# Side-chain swaps in a nanobody against a DUF86 protein

The binder covers a mostly helical surface on a DUF86 domain-containing protein from Myceligenerans sp. TRM 65318, where nonpolar side chains lie among charged ones. It is a 121-residue nanobody with three variable loops, CDR1, CDR2 and CDR3. All structures and binding outcomes here are computed predictions, and none comes from an experiment.

Target sequence: MTDIRQALTEKYGERTVTSLDDFLEHTGMAARLVAVGRDRFFADEFVMLAAEAVAIRLGESINRMDKNFLGDHGHLGLRPILSARHVIAHGYDIIDHEVLWDAYTNDLPPIASAVRRLLDVPEPESATAATLPTS

Starting nanobody: QVQLVESGGGLVQAGGSLRLSCTASGYSVSELYVAWYRQAPGKERELVAAIFDGDLTMYADSVKGRFTISRDNTKNTVSLQMDSLKPEDTAVYYCNARLFSGSSGSLEEFWGQGTQVTVSS

Predicted structure:
């Protein structure tokens, strides 16, 4: 629909644009998982396994993006997520769920916002203003 | 209120197959995180397979490659195809569904009554 999506498709391919859409969808899943609260996140095996699956999918979506896109847009912060996905995706015995909790709570939201801004997609209703820090 | 009805359990010889089904009412399975658990006598209940948003699937190591979880939104059903069954798979299998509320982060959880799977050697 937007001129930016067409320009990205022409320069980096449709697969990169659809992978960005998939990435945003999975950031939404990550947000819902941490929204259950820290106590539930660590007590519920299903939630922890779902968090692992989302991390793998985030990494897969980034891995499908054109390498020149990732290079030209390094400021988005996508490459650190790919490194974490590599560790998870190779079947290690233990995942540090503290790392996932921290990443989903603190690191992922600003990256998702930067990707939305690139694609000219609106922020979720409460993401930018509703929790204005007060001193 | 979500209600879950399991079916497909039974007796099968080792190496055989069974297909379990879990049909939901009161809510769409496309909006639920659904899992199969099992409990053998004298053991704790364990997660076997799960499916949630975007058809992401997860499997316990002991069943990977033998079990397949799937969702059919038109029948409001989640199925567990169990192939290459072993006596160790003998257990009561339970369907579990979870509904994550958006803004509050609330988690509702629902269980089926269970269906017996017995694998003879």
């Amino acid at each position: 629909m937007t001129d930016i999506r067409q320009a990205l498709t022409e320069k980096y391919g449709e697969r990169t644009v659809t992978s960005l859409d998939d990435f945003l969808e999975h950031t939404g899943m990550a947000a819902r998982l941490v929204a259950v609260g820290r106590d539930r996140f660590f007590a519920d095996e299903f939630v922890m396994l779902a968090a692992e699956a989302v991390a793998i999918r985030l990494g897969e979506s980034i891995n499908r993006m054109d390498k020149n896109f990732l290079g030209d847009h390094g400021h988005l912060g996508l490459r650190p997520i790919l490194s974490a996905r590599h560790v998870i995706a190779h079947g290690y015995d233990i995942i540090d769920h503290e790392v996932l909790w921290d990443a989903y709570t603190n690191d992922l939201p600003p990256i998702a916002s930067a990707v939305r801004r690139l694609l000219d997609v609106p922020e979720p209703e409460s993401a930018t203003a509703a929790t204005l820090p007060t001193s | 209120q979500v209600q879950l009805v399991e079916s497909g359990g039974g007796l099968v010889q080792a190496g055989g197959s069974l297909r379990l089904s879990c049909t939901a009412s009161g809510y769409s399975v496309s909006e639920l995180y659904v899992a199969w658990y099992r409990q053998a006598p004298g053991k704790e209940r364990e997660l076997v397979a799960a499916i949630f948003d975007g058809d992401l699937t997860m499997y316990a190591d002991s069943v990977k490659g033998r079990f397949t979880i799937s969702r059919d939104n038109t029948k409001n059903t989640v199925s567990l195809q169990m192939d290459s069954l072993k006596p160790e798979d003998t257990a009561v299998y339970y369907c579990n569904a979870r509904l994550f509320s958006g803004s509050s982060g609330s988690l509702e959880e629902f269980w089926g009554q269970g269906t017996q799977v017995t694998v003879s050697s």

Residues are numbered sequentially along each chain, not by an antibody scheme. Each trial makes one swap in the working design, the best so far, and is compared with it. The starting nanobody has no reliable predicted position on the target.

## Positions in CDR3 and CDR2

Trial 1 makes N96R in CDR3, and the variant's predicted grip on the target loosens. The binder finds no dependable placement with either the small, neutral asparagine or the long, charged arginine, so contacts cannot explain the difference. Asn96 stays.

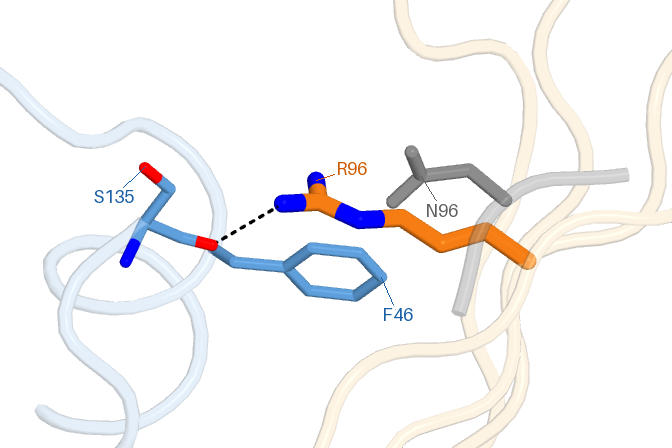
Close-up of N96R with target Phe46 and Ser135, showing the old side chain in gray, the new one in orange and target residues in blue. The close-ups each come from a single predicted structure, whose polar contacts are dashed; the text counts only contacts that most of the models share.

In trial 2, the CDR3 mutation G105P boosts predicted affinity. The binder now settles on the target, although Pro105 itself makes no consistent contact. Glycine allows many backbone conformations and proline few, so the swap may hold the loop in a useful shape. G105P enters the working design.

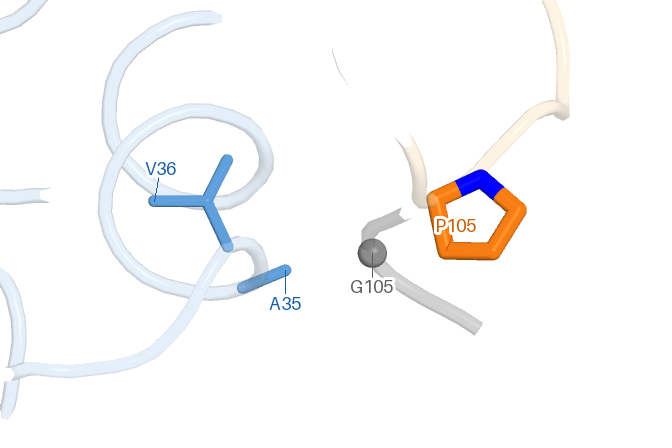
Close-up of G105P with target Ala35 and Val36.

Given L107I in trial 3, the binder is predicted to bind worse. Its CDR3 residue Leu107 rests against target Val36, whereas the isoleucine variant cannot be placed reliably. The two side chains are equally large and similarly nonpolar, which suggests that shape matters: isoleucine branches closer to the backbone. Leu107 is retained.

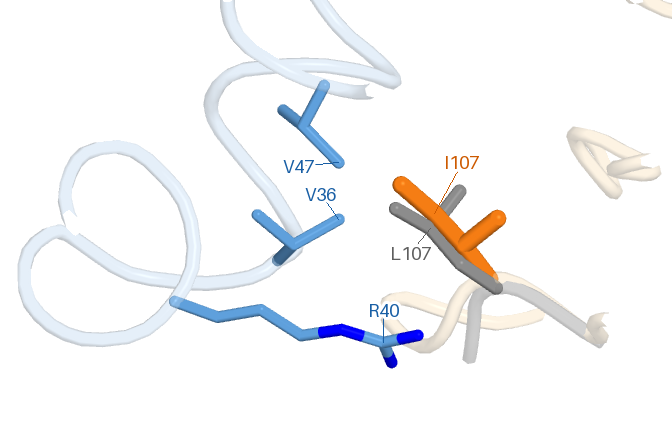
Close-up of L107I, with the variant laid onto the earlier pose and target Val36, Arg40 and Val47 drawn.

Trial 4 introduces G54A in CDR2, and the modelled grip weakens. Binder Gly54 only grazes target Arg57, yet adding a methyl group leaves the docking uncertain. The loop may need a backbone conformation that comes easily only to glycine, or there may be too little room. The swap is dropped.

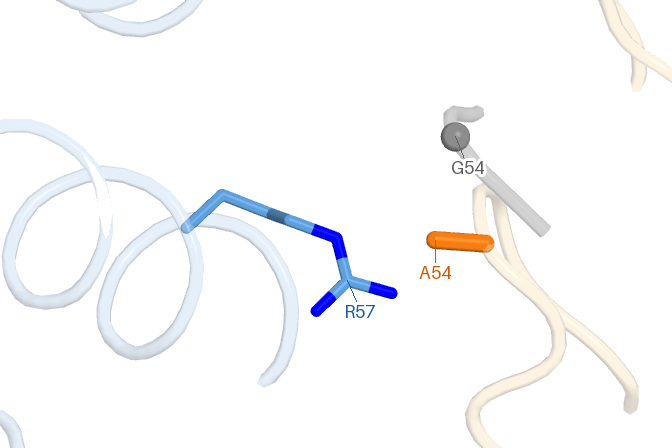
Close-up of G54A with target Arg57.

In trial 5, F100V in CDR3 raises predicted affinity. Binder Phe100 lies against target Leu33 and Ala50, while the smaller valine meets target Met29 instead and keeps the backbone hydrogen bond to target Arg32. Binder Gly102 gains its own backbone hydrogen bond to that arginine, and binder Leu107 reaches target Leu33. Removing the ring appears to let the loop sit more closely along the helix. F100V joins G105P in the working design.

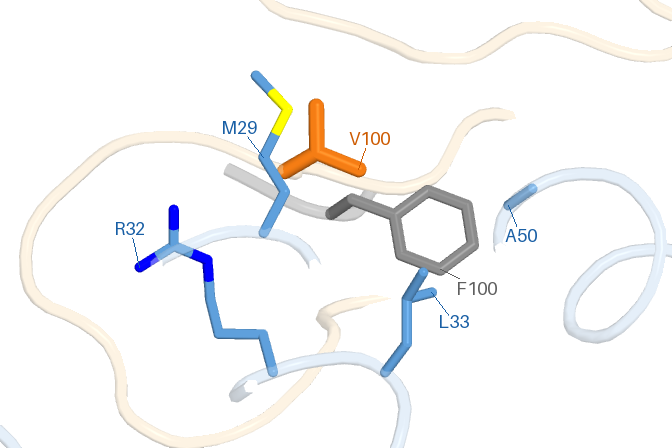
Close-up of F100V with target Met29, Arg32, Leu33 and Ala50.

## Binder side chains facing the target helices

With Y33F in CDR1, trial 6, the binder is expected to bind far worse. Its Tyr33 sits against target Phe46 and Ala50, but the phenylalanine variant has no trustworthy position. Only a hydroxyl group is removed, and no hydrogen bond from it to the target is evident, so the contacts do not account for so large a loss. Tyr33 stays.

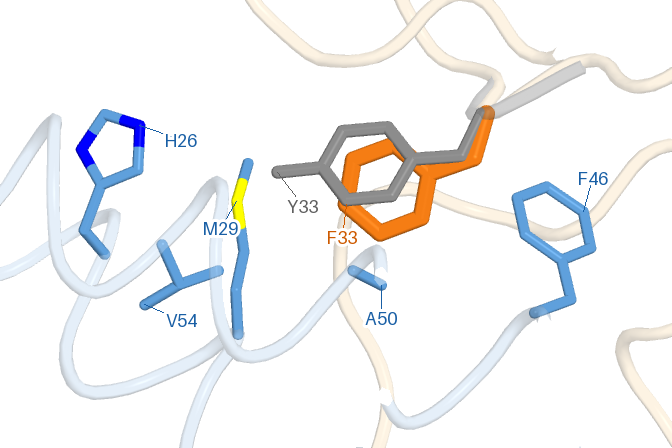
Close-up of Y33F, with the variant laid onto the earlier pose and target His26, Met29, Phe46, Ala50 and Val54 drawn.

Trial 7 makes D53K in CDR2, and the predicted grip loosens sharply. Binder Asp53 hydrogen-bonds to target His26 and lies against target Arg57, with which it also shares a backbone hydrogen bond. With lysine, the binder no longer docks convincingly. A long, positive side chain probably suits neither the histidine bond nor the neighboring arginine. The swap is discarded.

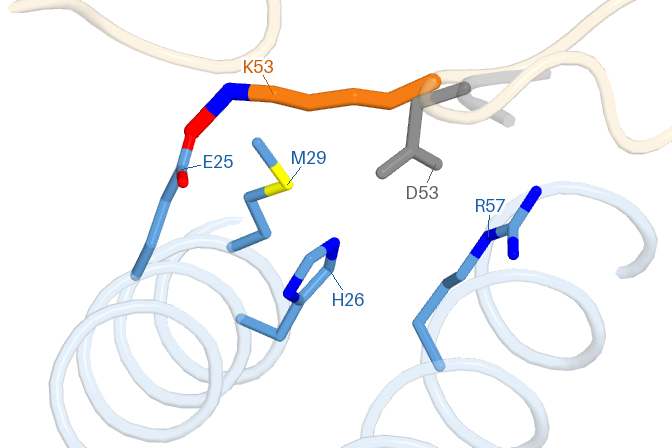
Close-up of D53K with target Glu25, His26, Met29 and Arg57.

In trial 8, L107M in CDR3 compromises computed affinity. Binder Leu107 covers target Leu33 and Val36, whereas methionine merely brushes target Arg40. The whole binder shifts, and its Val100 and Gly102 lose their backbone hydrogen bonds to target Arg32. Leucine's compact fork may anchor the loop better than a flexible, unbranched chain, and it is kept.

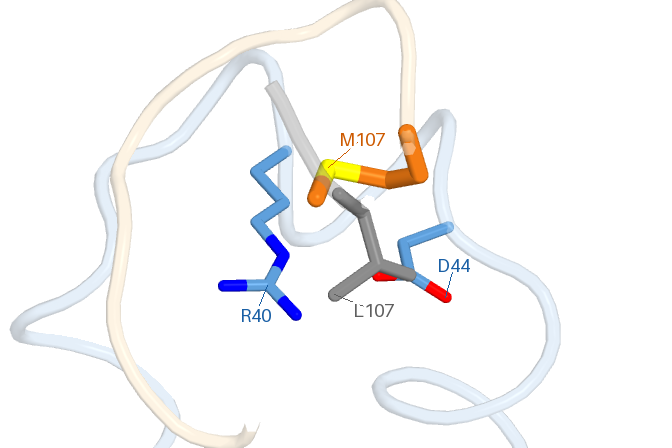
Close-up of L107M, with the old binder laid onto the new pose and target Arg40 and Asp44 drawn.

If the binder receives R98L in CDR3, as in trial 9, it is predicted to bind far better. Its Arg98 forms a salt bridge with target Asp44 and leans on target Phe46. Leucine gives up the bridge, keeps Phe46 and adds target Met29. Binder Tyr33 also gains target Met29 and Ala53, and binder Val100 gains target Glu25.

The likely reason is that leucine completes a nonpolar cluster where a charged group is awkward to bury. An exposed salt bridge often contributes little, because water already serves both partners well. R98L is carried forward with G105P and F100V.

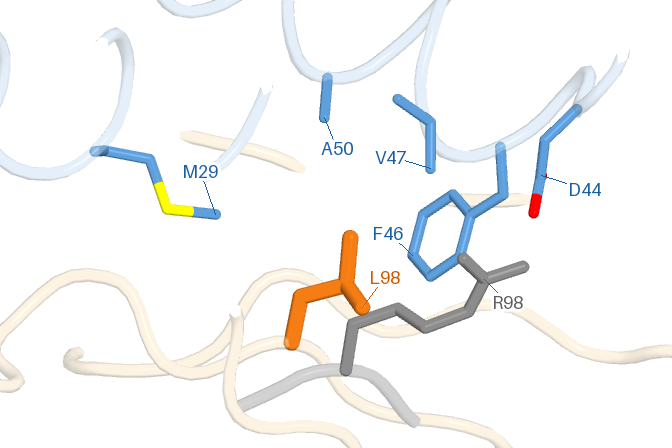
Close-up of R98L with target Met29, Asp44, Phe46, Val47 and Ala50.

Trial 10 places V34D in CDR1, and the modelled grip slackens greatly. Either side chain makes only glancing contact with target Phe46. Elsewhere, binder Tyr33 and Leu98 lose target Met29, while binder Asp53 loses its packing against target His26 and gains a salt bridge with target Arg57. This position usually points into a nanobody's core, so a buried charge may disturb the neighboring loops. Val34 remains.

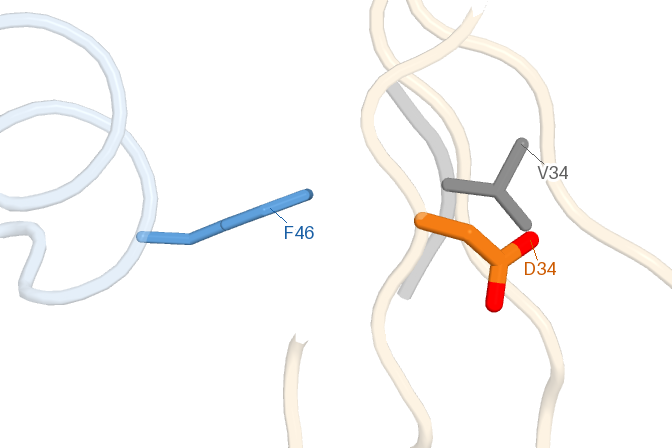
Close-up of V34D with target Phe46.

## The CDR3 rim and the CDR2 contacts

In trial 11, S106N in CDR3 leaves predicted affinity essentially intact. Binder Ser106 skims target Arg32, and asparagine does the same while also skimming target Ala127. Such light contact suggests a position largely open to solvent, where one small polar residue serves as well as another. The working design keeps serine.

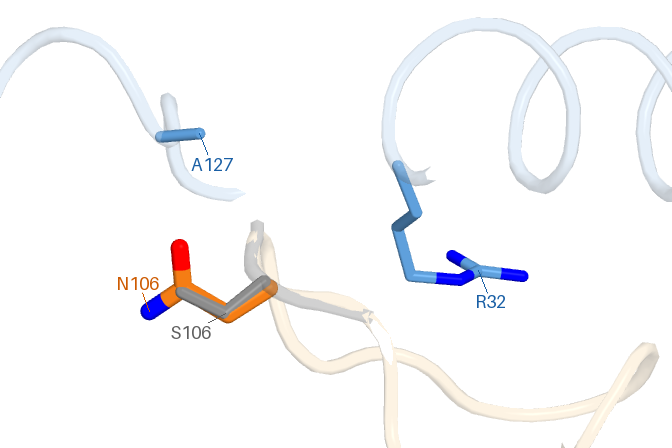
Close-up of S106N with target Arg32 and Ala127.

Given D53R in trial 12, the binder is expected to bind much worse. Arginine gives up the aspartate's hydrogen bond to target His26, instead forming a salt bridge with target Glu25, touching target Met29 and making a backbone hydrogen bond with target Arg57. Binder Leu98 loses target Met29, binder Val100 trades target Glu25 and His26 for Leu33, and binder Glu31 comes near the like-charged Glu25. As with lysine, a long cation seems to fit poorly here, even with a new ionic partner. Asp53 stays.

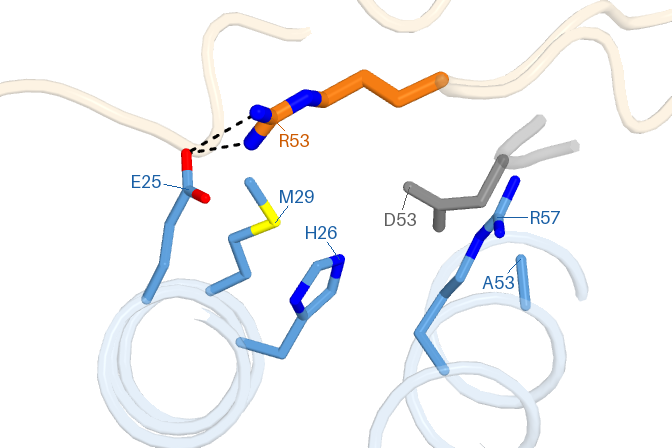
Close-up of D53R with target Glu25, His26, Met29, Ala53 and Arg57.

Trial 13 makes F52W in CDR2, and the computed grip loosens. Binder Phe52 spans target Phe46, Leu49, Ala50 and Ala53. Tryptophan retains only Leu49, adding a hydrogen bond to its backbone. Binder Asp53 and Val100 pick up contacts, but binder Tyr33 loses target Met29, Ala53 and Val54. The larger ring probably pushes the neighboring tyrosine out of place, and the swap is not kept.

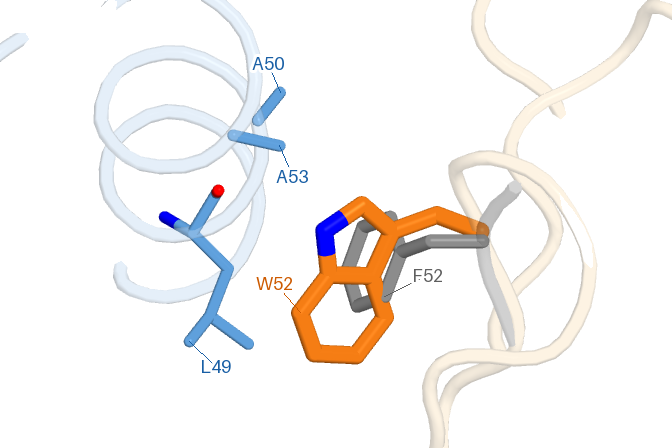
Close-up of F52W, with the old binder laid onto the new pose and target Leu49, Ala50 and Ala53 drawn.

In trial 14, the S106R mutation has little effect on predicted affinity. Where serine grazes target Arg32, arginine reaches Ala130 and Thr131 in the target's tail, while binder Val100 loses target Glu25. The tail may be too mobile for contacts there to add much. The working design is unchanged.

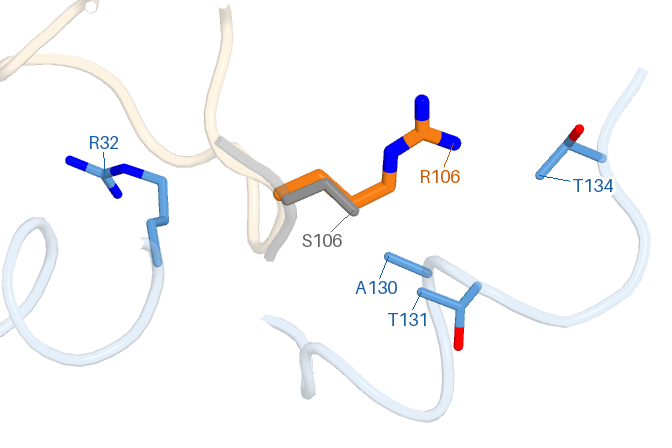
Close-up of S106R with target Arg32, Ala130, Thr131 and Thr134.

With S106E in trial 15, the binder is expected to bind no differently. Glutamate, like serine, makes only faint contact with target Arg32 and forms no salt bridge despite its opposite charge. Neutral, positive and negative replacements thus fare alike, as expected of an exposed position. Ser106 stays.

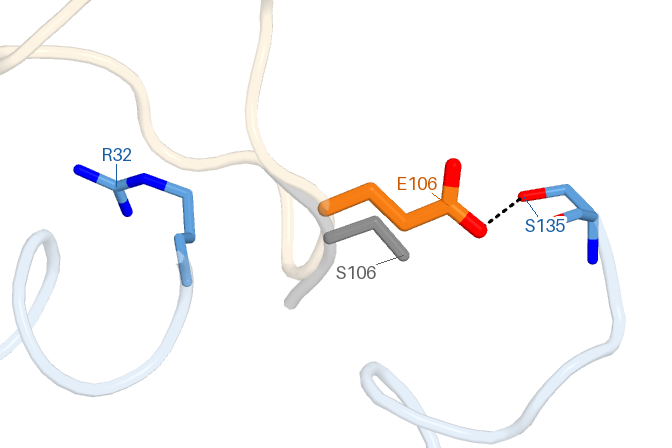
Close-up of S106E with target Arg32 and Ser135.

## CDR3 and CDR1 around target Met29 and Arg32

Trial 16 makes L107M in the design that now carries Leu98, and the predicted grip weakens. Binder Leu107 here contacts target Met29, Arg32, Leu33 and Val36. Methionine keeps only Val36 and adds target Val47. Binder Asp53 gains bonds to target Arg57, but packing is lost between it and target His26, binder Leu98 and target Met29, and binder Val100 and target Glu25. Together with the earlier trials at this position, this points to a site that prefers leucine's shape. Leu107 is retained.

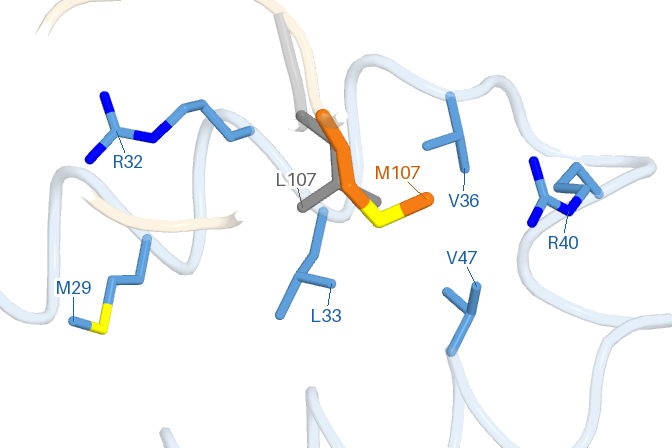
Close-up of L107M with target Met29, Arg32, Leu33, Val36, Arg40 and Val47.

In trial 17, Y33G severely compromises modelled affinity. Binder Tyr33 lies against target Met29, Phe46, Ala50, Ala53 and Val54, whereas glycine scarcely reaches Phe46. Binder Leu32 now meets target Met29 and Leu33, but binder Leu98 loses Met29, and binder Asp53 exchanges its packing for a salt bridge with target Arg57. Removing the ring probably hollows out the interface, although the phenylalanine result suggests that a ring alone is not enough. Tyr33 stays.

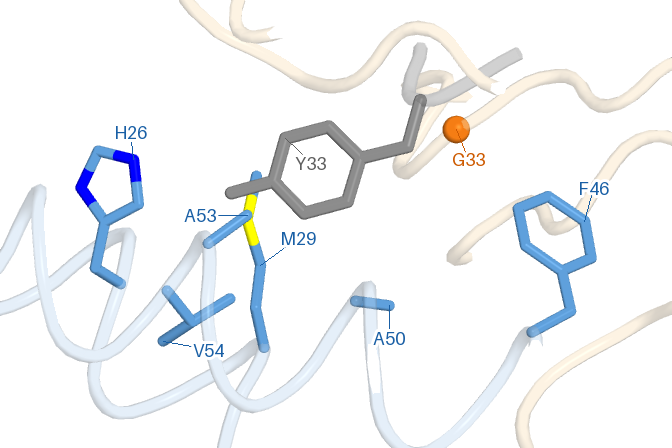
Close-up of Y33G with target His26, Met29, Phe46, Ala50, Ala53 and Val54.

If the binder is given G102E in CDR3, trial 18, it is predicted to bind far worse. The glycine's backbone hydrogen bond to target Arg32 disappears, and the new carboxylate lies near target Glu25. Binder Glu109 likewise approaches target Asp44. Binder Asp53 gains bonds to target Arg57, but binder Tyr33 loses target Met29 and Ala53. Charge repulsion and the loss of glycine's backbone freedom may both contribute. The swap is dropped.

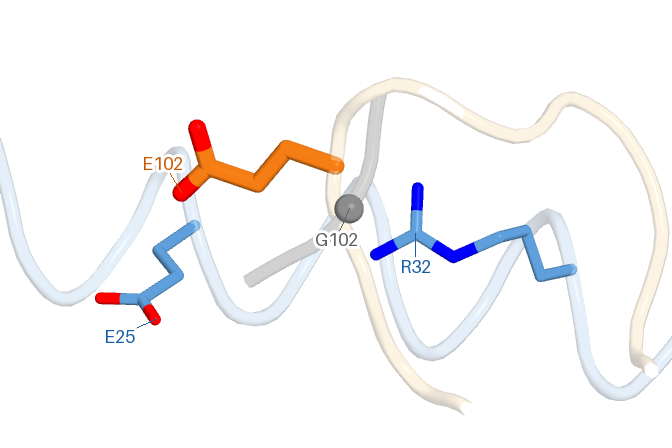
Close-up of G102E with target Glu25 and Arg32.

## The resulting interface

The best design overall is R98L+F100V+G105P, with all its swaps in CDR3. It is predicted to bind far better than the starting nanobody, and its interface is modelled with confidence.

Final nanobody: QVQLVESGGGLVQAGGSLRLSCTASGYSVSELYVAWYRQAPGKERELVAAIFDGDLTMYADSVKGRFTISRDNTKNTVSLQMDSLKPEDTAVYYCNALLVSGSSPSLEEFWGQGTQVTVSS

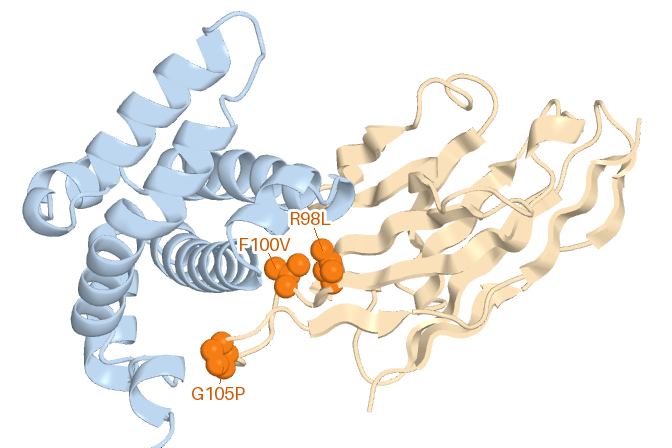
The whole final complex, with the target in pale blue, the binder in pale orange and the side chains that differ from the start as orange spheres.

The predictions favor close, largely nonpolar coverage of target Met29, Phe46, Leu49, Ala50 and Ala53. Binder Tyr33 and Phe52 supply the aromatic rings, with Leu98 in preference to arginine and Val100 in preference to phenylalanine. Binder Ala35, Tyr37, Ala50 and Asn96 also surround target Phe46, and binder Leu107 covers target Leu33 and Val36.

Around this center, the models favor a short acidic residue at binder position 53 for target His26, and a CDR3 backbone that hydrogen-bonds to target Arg32 through Val100, Gly102 and Ser104. Proline at binder position 105 probably supports that loop and ends up against target Ala127, while binder Glu109 pairs with target Arg40. Binder position 106 accepts every polar or charged residue tried.

The predictions disfavor positive charge at binder positions 53, 96 and 98, negative charge at 34 and 102, tryptophan at 52 and alanine at 54. They also disfavor even close substitutes for binder Tyr33 and Leu107. An added salt bridge is no guide in itself: the one between binder Asp53 and target Arg57 appears repeatedly in variants predicted to bind worse, each of which loses some packing against target Met29.